# Fitting a nanobody to a polar, charged surface

How does a binder grip a surface that is already comfortable in water? This site, on a uroporphyrinogen decarboxylase family protein from Clostridioides difficile, mixes carboxylates, lysines and asparagines with a few hydrophobic side chains. Covering polar groups costs them their water, so a binder has to offer suitable partners in return.

The target sequence, possibly a single domain, is: MTDKKFVEELLEFTTELVRRYAVAANKAGAKYISIAEPTSVTLSKDRFDEFIVKNLNKIYNELDCWKGMHICGDTRELLDNMLSCNIDAVSLDQILDYEEIAPMIPRDIVLIGNLDPIKLLGRSKPDKIRRETLKLLKKMRRYDNFLCDFGCNCLNTTPVENLQAAIKAGRISYKELDRIDIDEL

The starting nanobody is: QVQLQESGGGLVQAGGSLRLSCAASGRTTSFYVMAWFRQTPGKEREFVAAITLKHRRTLYADSVKGRLTISRGNAKNTVSLQMNVLKPDDTAVYYCAAGWSSSAKDYDYWGQGTQVTVSS

The predicted pose of the binder on its target:
Amino acid sequence: MTDKKFVEELLEFTTELVRRYAVAANKAGAKYISIAEPTSVTLSKDRFDEFIVKNLNKIYNELDCWKGMHICGDTRELLDNMLSCNIDAVSLDQILDYEEIAPMIPRDIVLIGNLDPIKLLGRSKPDKIRRETLKLLKKMRRYDNFLCDFGCNCLNTTPVENLQAAIKAGRISYKELDRIDIDEL
Amino acid sequence: QVQLQESGGGLVQAGGSLRLSCAASGRTTSFYVMAWFRQTPGKEREFVAAITLKHRRTLYADSVKGRLTISRGNAKNTVSLQMNVLKPDDTAVYYCAAGWSSSAKDYDYWGQGTQVTVSS
């Protein structure tokens, strides 16, 4: 038995498990389902298509809701492959520069992220979190396909007041945001 | 079960144009990408172009970039290959394919092919 045959059998099993959960959640009323792939960033483009795109599209095609994909790490070289999936949204790591990334995202796919969950949310204070969240929102203002969120998972030690500060800042209306002078933050 | 039917092949003079079409029927939820391949006798099947059905993202082989254009057809689950400035080297059987990714070798469904012949 070859390593490829074992990997294919494992992927078939895990794909079926994820498919069942995603379909059940969709039938239970979920309006947005995001699938996270934690290790695929290390794959070549050909292997990413063979193992990730193929299997995820089998799942996405069964969903009757908004569909998302999340991959941590430096996904710059895999972005085109990720965008070839049947998705409505993509969520990426805080290490990426969204000014560089956003022009590469089709306007019918939502770009989600990418506040730093550790240095900002885990280790700073509410005032800085508000400032950095508003700066990101201002920077991305021209993109009507942007949603502010965290880059990757927050630490379980993240202070609740820090999460609250990010959420409060992120709920600002565009009218209020347009009144903010970024140089005074 | 998916069935793919190509049309539009034929004989054309060098420098001319042809438009190939492929229609998919059956369980069309069993794929997300449609593609064109071509094959000359004695050679391996060569990837030409692919398109994703929802977002219409395209991928082209370097050898055809700029001359051949894949697009969604007017009918549901139909794709076209517009072929311009044809060369004798473009002579081949052109196959429609469908699958889950744009990978050059990972397609589950294949048509029977349509002959394109480019005379000098």
């Amino acid at each position: 038995m070859t390593d490829k045959k074992f990997v294919e059998e494992l992927l078939e099993f895990t794909t079926e498990l994820v498919r069942r959960y995603a379909v059940a959640a969709n039938k239970a009323g979920a309006k947005y389902i995001s699938i996270a792939e934690p290790t695929s960033v290390t794959l070549s483009k050909d292997r990413f298509d063979e193992f990730i795109v193929k299997n995820l599209n089998k799942i996405y095609n069964e969903l009757d809701c908004w569909k998302g994909m999340h991959i941590c790490g430096d996904t710059r070289e895999l972005l085109d492959n990720m965008l070839s999936c049947n998705i409505d949204a993509v969520s990426l790591d805080q290490i990426l520069d969204y000014e560089e990334i956003a022009p590469m995202i089709p306007r019918d796919i939502v770009l989600i992220g990418n506040l730093d969950p550790i240095k900002l949310l885990g280790r700073s204070k509410p005032d800085k979190i508000r400032r950095e969240t508003l700066k990101l929102l201002k920077k991305m203002r021209r993109y009507d396909n942007f949603l502010c969120d965290f880059g990757c998972n927050c630490l379980n030690t993240t202070p609740v007041e820090n999460l609250q500060a990010a959420i409060k800042a992120g709920r600002i209306s565009y009218k209020e945001l347009d009144r903010i002078d970024i140089d005074e933050l | 079960q998916v069935q793919l039917q190509e049309s539009g092949g034929g004989l054309v003079q060098a420098g001319g144009s042809l438009r190939l079409s492929c229609a998919a029927s059956g369980r069309t939820t069993s794929f997300y990408v449609m593609a064109w391949f071509r094959q000359t006798p004695g050679k391996e099947r060569e990837f030409v172009a692919a398109i994703t059905l929802k977002h219409r993202r395209t991928l082209y082989a370097d050898s055809v970039k700029g001359r051949l254009t894949i697009s969604r057809g007017n009918a549901k689950n139909t794709v076209s290959l517009q072929m311009n400035v044809l060369k004798p080297d473009d002579t081949a059987v052109y196959y429609c394919a469908a699958g889950w990714s744009s990978s050059a070798k990972d397609y589950d469904y294949w048509g029977q092919g349509t002959q394109v012949t480019v005379s000098s």

Residues are numbered sequentially along each chain, without an antibody numbering scheme. Every structure here is a computed prediction, and every outcome is calculated from the modelled interface rather than measured. Each design is made from the running best and compared with it.

## 1. Y32L and S103Y

Binder Y32, in CDR1, lies against target N57, C85 and N86, while S103, in CDR3, only grazes target D49. Swap in Y32L and S103Y, and the nanobody ends up a far weaker binder in the prediction.

The model cannot place it reliably, so there are no new contacts to read. Losing the flat ring at 32 or adding bulk at 103 could each be responsible. The starting design remains the running best.

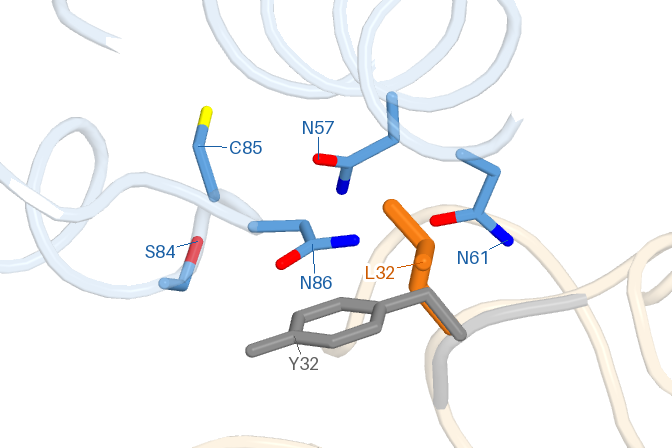
Y32L near target N57, C85 and N86, with the variant laid onto the earlier pose; the old side chain is gray, the new one orange and target residues blue. These views use one predicted model apiece and draw its polar contacts as dashes; the text follows the consensus of the predictions, so the two can differ.

## 2. W100N and D106S

In CDR3, W100 rests on target K54, N57, K58 and N61 and hydrogen-bonds to N57 through its backbone. Binder D106 forms a salt bridge with target K54. Owing to W100N and D106S, the modelled complex strengthens.

N100 keeps the backbone bond and the contact with target K54 and N57, and adds a hydrogen bond to N61. S106 still touches target K54, without the charge pairing. Binder S101 gains a bond to the target D49 backbone and contact with target K54, while the binder's own K54 bonds to target N86. A compact amide plausibly suits this polar patch, but the credit belongs to the pair. Both mutations are carried forward.

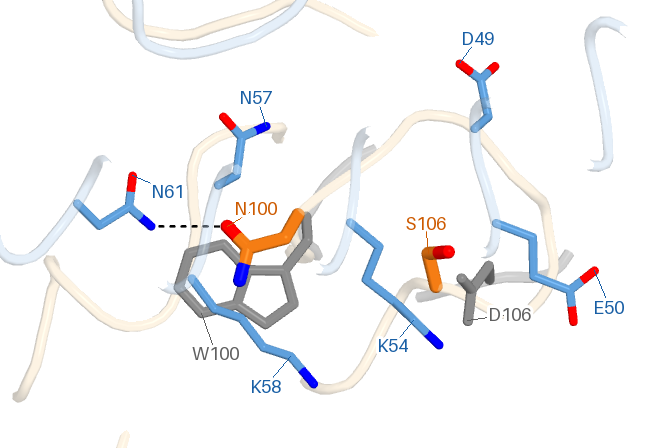
W100N and D106S with target D49, E50, K54, N57, K58 and N61.

## 3. S102F

Binder S102, in CDR3, makes only glancing contact with target D49. The S102F variant's predicted affinity for the target increases.

The phenyl ring settles against target S84. It probably adds close contact where serine contributes little, and an uncharged neighbour is cheaper to cover than a carboxylate. F102 joins the running best.

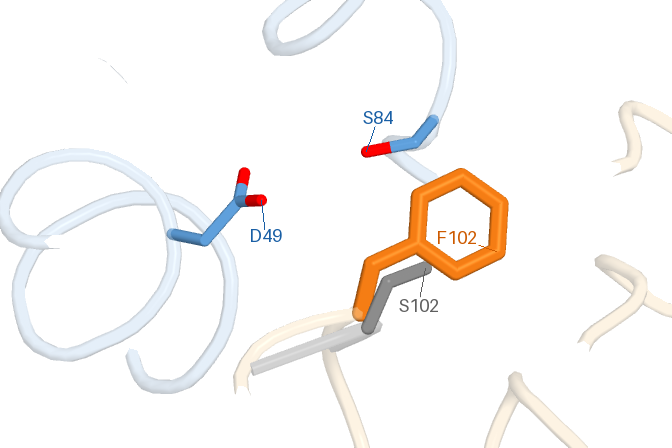
S102F with target D49 and S84.

## 4. Y32L and F102G

Binder Y32 covers target N57, C85 and N86, and F102 leans on target S84. Put in Y32L and F102G, and the expected result is a much weaker binder.

No trustworthy binding geometry emerges. The pair removes aromatic surface from both loops, and glycine may also loosen CDR3. Leucine at 32 has now accompanied a large setback twice, though never alone. Neither mutation is kept.

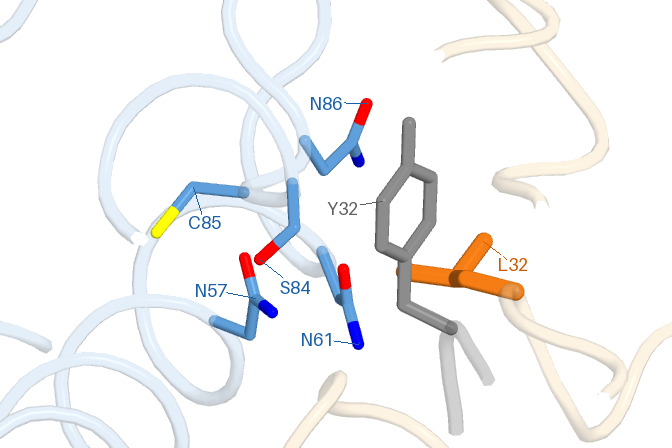
Y32L with target N57, N61, S84, C85 and N86.

## 5. K54R and H55G

In CDR2, binder K54 pairs with target D88 while sitting near the like charge of target K67. Binder H55 hydrogen-bonds to target D108 and the I87 backbone, and touches I109. With K54R and H55G, the computed complex holds about as well as before.

R54 keeps the salt bridge and the nearby like charge, and bonds to target N86 and the I87 backbone. G55 has no lasting contact, but binder R56 steps in, bonding to the I87 backbone and pairing with D108. Elsewhere, the backbone of binder F31 bonds to target N61, and F102 leaves S84. The arginines appear to compensate for the missing histidine. The running best is unchanged.

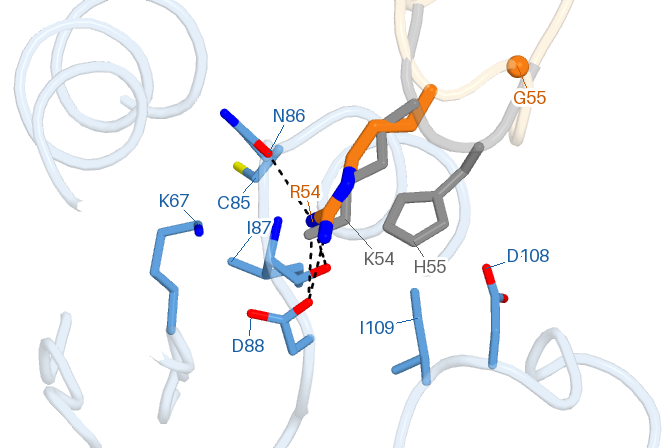
K54R and H55G with target K67, N86, I87, D88, D108 and I109.

## 6. N100Y

Binder N100 nestles against target K54 and N57, with hydrogen bonds to N57 and N61. The N100Y variant's predicted affinity drops steeply.

Its placement on the target becomes uncertain. Tyrosine probably cannot reproduce the short amide's bonding geometry. Size alone is an incomplete explanation, because the larger tryptophan occupies this position in the starting design. N100 stays.

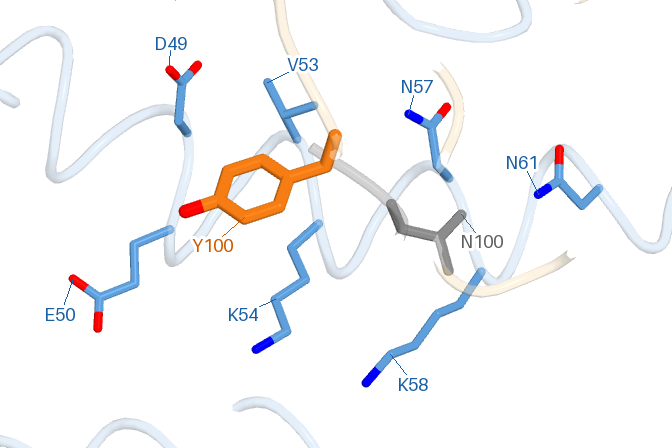
N100Y with target V53, K54, N57, K58 and N61.

## 7. Y32F and K105L

Binder Y32 contacts target N57, C85 and N86. K105, in CDR3, lies against target E50 and near the like charge of target K4. Swap in Y32F and K105L, and the nanobody is predicted to bind more weakly.

F32 keeps the tyrosine's neighbours and also reaches target S84, whereas L105 only skims K4 and E50. Any relief from repulsion seems to be outweighed by losing the lysine's contact with acidic E50, the tyrosine hydroxyl, or both. The pair is set aside.

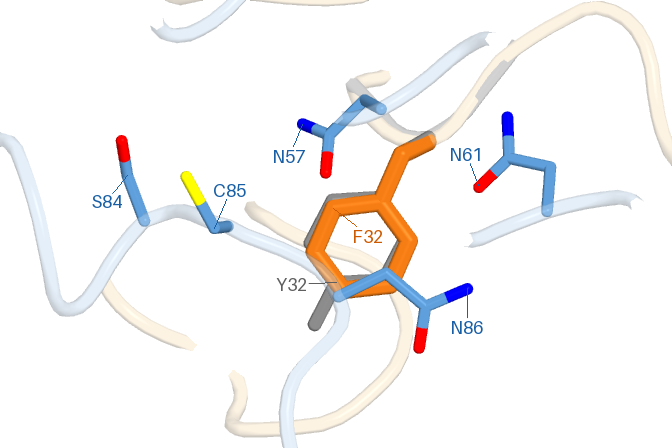
Y32F with target N57, N61, S84, C85 and N86.

## 8. S101N and S103N

In the running best, S101 bonds to the target D49 backbone and fits against D49, V53 and K54. Binder S103 touches target D49 and E50. Owing to S101N and S103N, the modelled complex weakens greatly.

The prediction offers no dependable docking. Both replacements are polar but longer than serine, so crowding against the target helix is a reasonable guess, though either could be the cause. The serines stay.

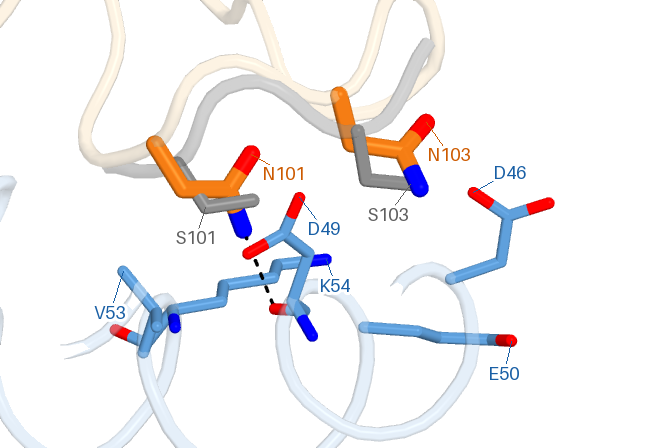
S101N and S103N with target D46, D49, E50, V53 and K54.

## 9. T52N and N100H

T52, in CDR2, sits against target S84, and binder N100 bonds to target N57 and N61. For the T52N and N100H variant, computed affinity falls a long way.

The binding mode is unresolved. Histidine can form hydrogen bonds, but its ring presents them at different angles from an amide, and asparagine at 52 lacks threonine's branched shape. Either difference might spoil the fit, and neither mutation is retained.

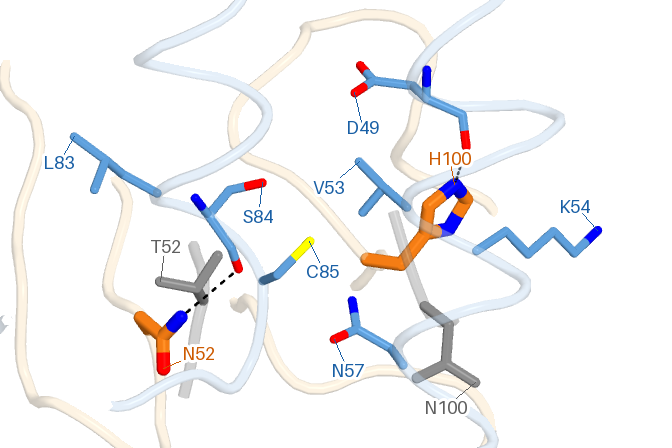
T52N and N100H with target K54, N57, L83, S84 and C85.

## 10. R27K

Binder R27, in CDR1, forms a salt bridge with target E62. Swap in R27K and the nanobody is expected to bind much like the running best.

K27 keeps the positive charge but only brushes E62. The bridge seems to contribute little, as is common for ion pairs that compete with surrounding water. The running best keeps R27.

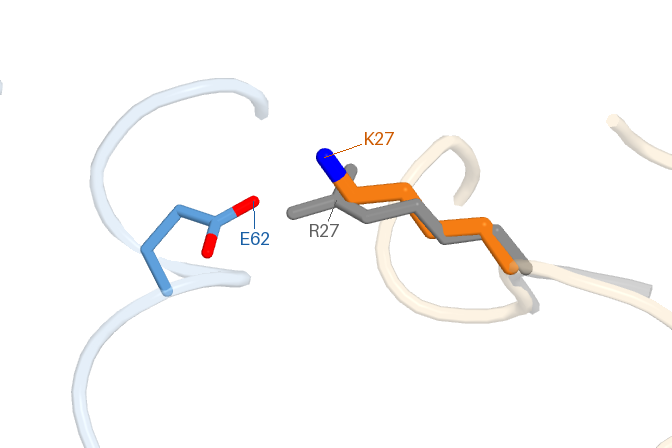
R27K with target E62.

## 11. R56G

Binder R56, in CDR2, has no persistent contact with the target in the running best. With R56G, the predicted complex stays about as stable as before.

G56 makes no lasting contact either. The arginine engages the target in design 5, where H55 is gone, but appears dispensable while H55 is present. The mutation is not carried forward.

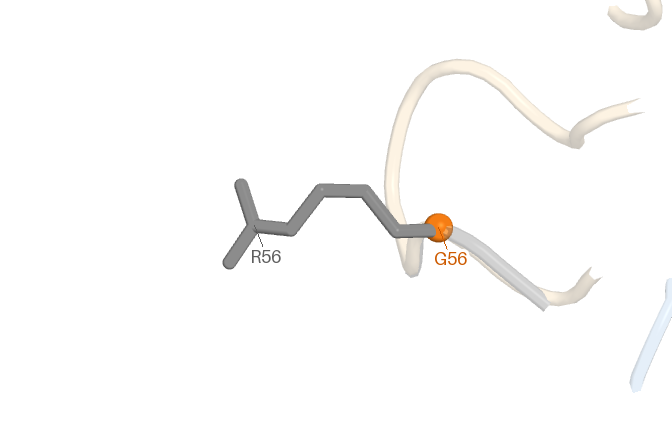
R56G, with no target residue close enough to be drawn.

## 12. F31L and K105G

F31, in CDR1, lightly touches target N61, and binder K105 lies against target E50, near K4. The F31L and K105G variant's predicted affinity decreases sharply.

The model finds no convincing arrangement. Losing K105 is a feature shared with design 7, which suggests that it matters, but it has a partner mutation both times. F31 might also support its own loop in ways the target contacts do not show. Both original residues stay.

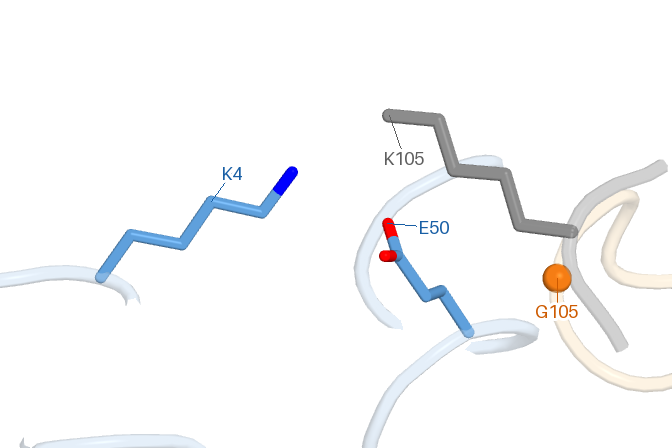
K105G with target K4 and E50, the variant laid onto the earlier pose.

## 13. H55F and N100Q

Binder H55 bonds to target D108 and the I87 backbone and touches I109, while N100 bonds to target N57 and N61. Introduce H55F and N100Q, and the modelled nanobody becomes a far weaker binder.

Q100 preserves the asparagine's hydrogen bonds and also reaches target K58, and binder K105 gains a salt bridge with E50. F55, however, loses steady contact with the target. Its ring cannot hydrogen-bond, and R56 does not step in this time. That makes H55F the likelier cause, although the longer glutamine could carry its own cost. The pair is dropped.

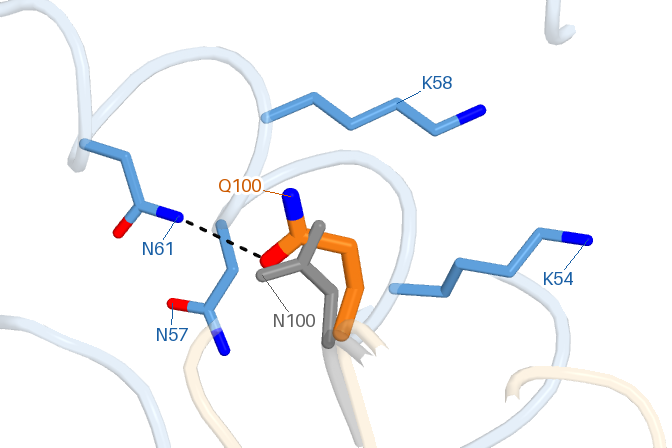
N100Q with target K54, N57, K58 and N61.

## 14. Y32K

Binder Y32 spreads its ring across target N57, C85 and N86. Owing to Y32K alone, the computed complex weakens severely.

The variant has no reliable position on the target. A flexible, charged chain is probably a poor substitute for a flat ring on this neutral patch. That reading fits the leucine variants and the preserved contacts of phenylalanine. Y32 stays.

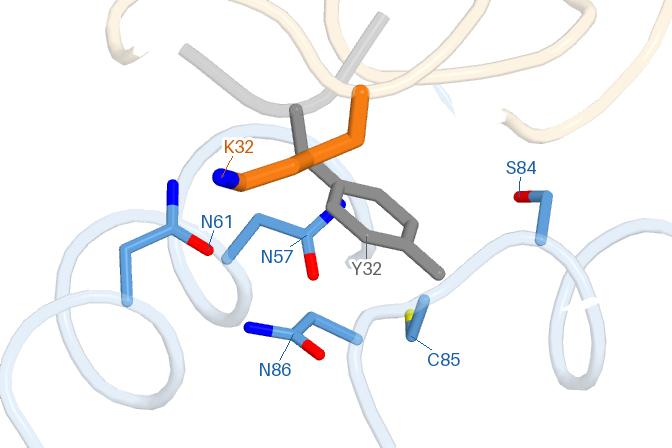
Y32K with target N57, N61, S84, C85 and N86.

## 15. R27S

Binder R27 pairs with target E62. The R27S variant's predicted affinity is roughly maintained.

S27 has no sustained target contact and no charge. Together with R27K, this suggests that the salt bridge is optional. The running best is unchanged.

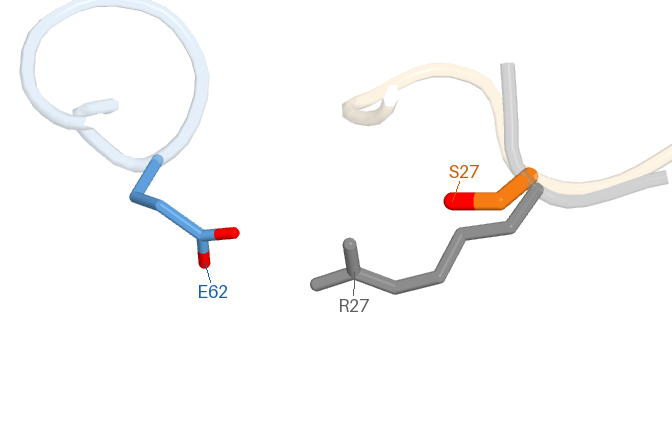
R27S with target E62.

## 16. F102W

Binder F102 rests against target S84. Swap in F102W and the prediction is a weaker binder.

W102 still touches S84, so the contacts do not explain the loss. The larger indole may simply fit less well. F102 is retained.

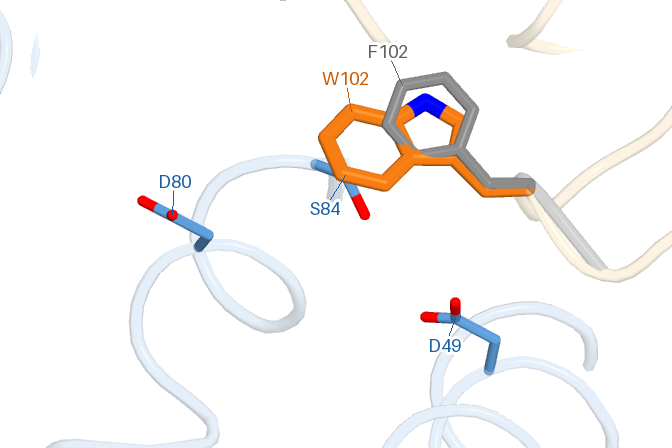
F102W with target D49, D80 and S84.

## What this target wants from a binder

The best design overall is design 3, which carries W100N, S102F and D106S. It is predicted to bind far better than the start, with moderate confidence in the modelled interface.

Its sequence is: QVQLQESGGGLVQAGGSLRLSCAASGRTTSFYVMAWFRQTPGKEREFVAAITLKHRRTLYADSVKGRLTISRGNAKNTVSLQMNVLKPDDTAVYYCAAGNSFSAKSYDYWGQGTQVTVSS

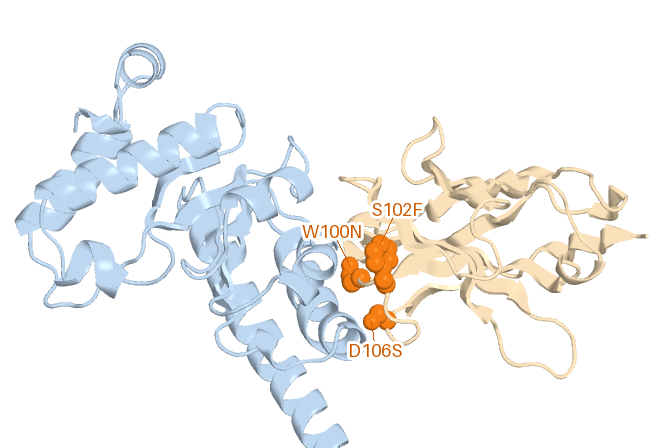
The final complex, with the target pale blue, the binder pale orange and side chains that differ from the start as orange spheres.

In CDR3, the predictions favor a compact amide at 100 facing target N57 and N61, adopted together with serine at 106. They favor small serines at 101 and 103 along the helix bearing target D49, and phenylalanine at 102 against target S84. Lysine at 105, beside target E50, looks worth keeping, though it is never tested alone.

In CDR1, they favor tyrosine at 32 over target N57, C85 and N86. In CDR2, they favor a positive residue at 54 for target D88 and a hydrogen-bond donor for D108 and the I87 backbone, supplied by H55 or, in one variant, R56. Binder T52 against target S84, R57 pairing with D80 and the T29 backbone bonding to N61 complete the interface, with their individual contributions unknown. Position 27 tolerates change, as does 56 while H55 is present.

The predictions argue against lysine at 32, tyrosine at 100 and tryptophan at 102. Less directly, they discourage leucine at 32, histidine at 100, enlarging the serines at 101 and 103, and leaving target D108 without a polar partner.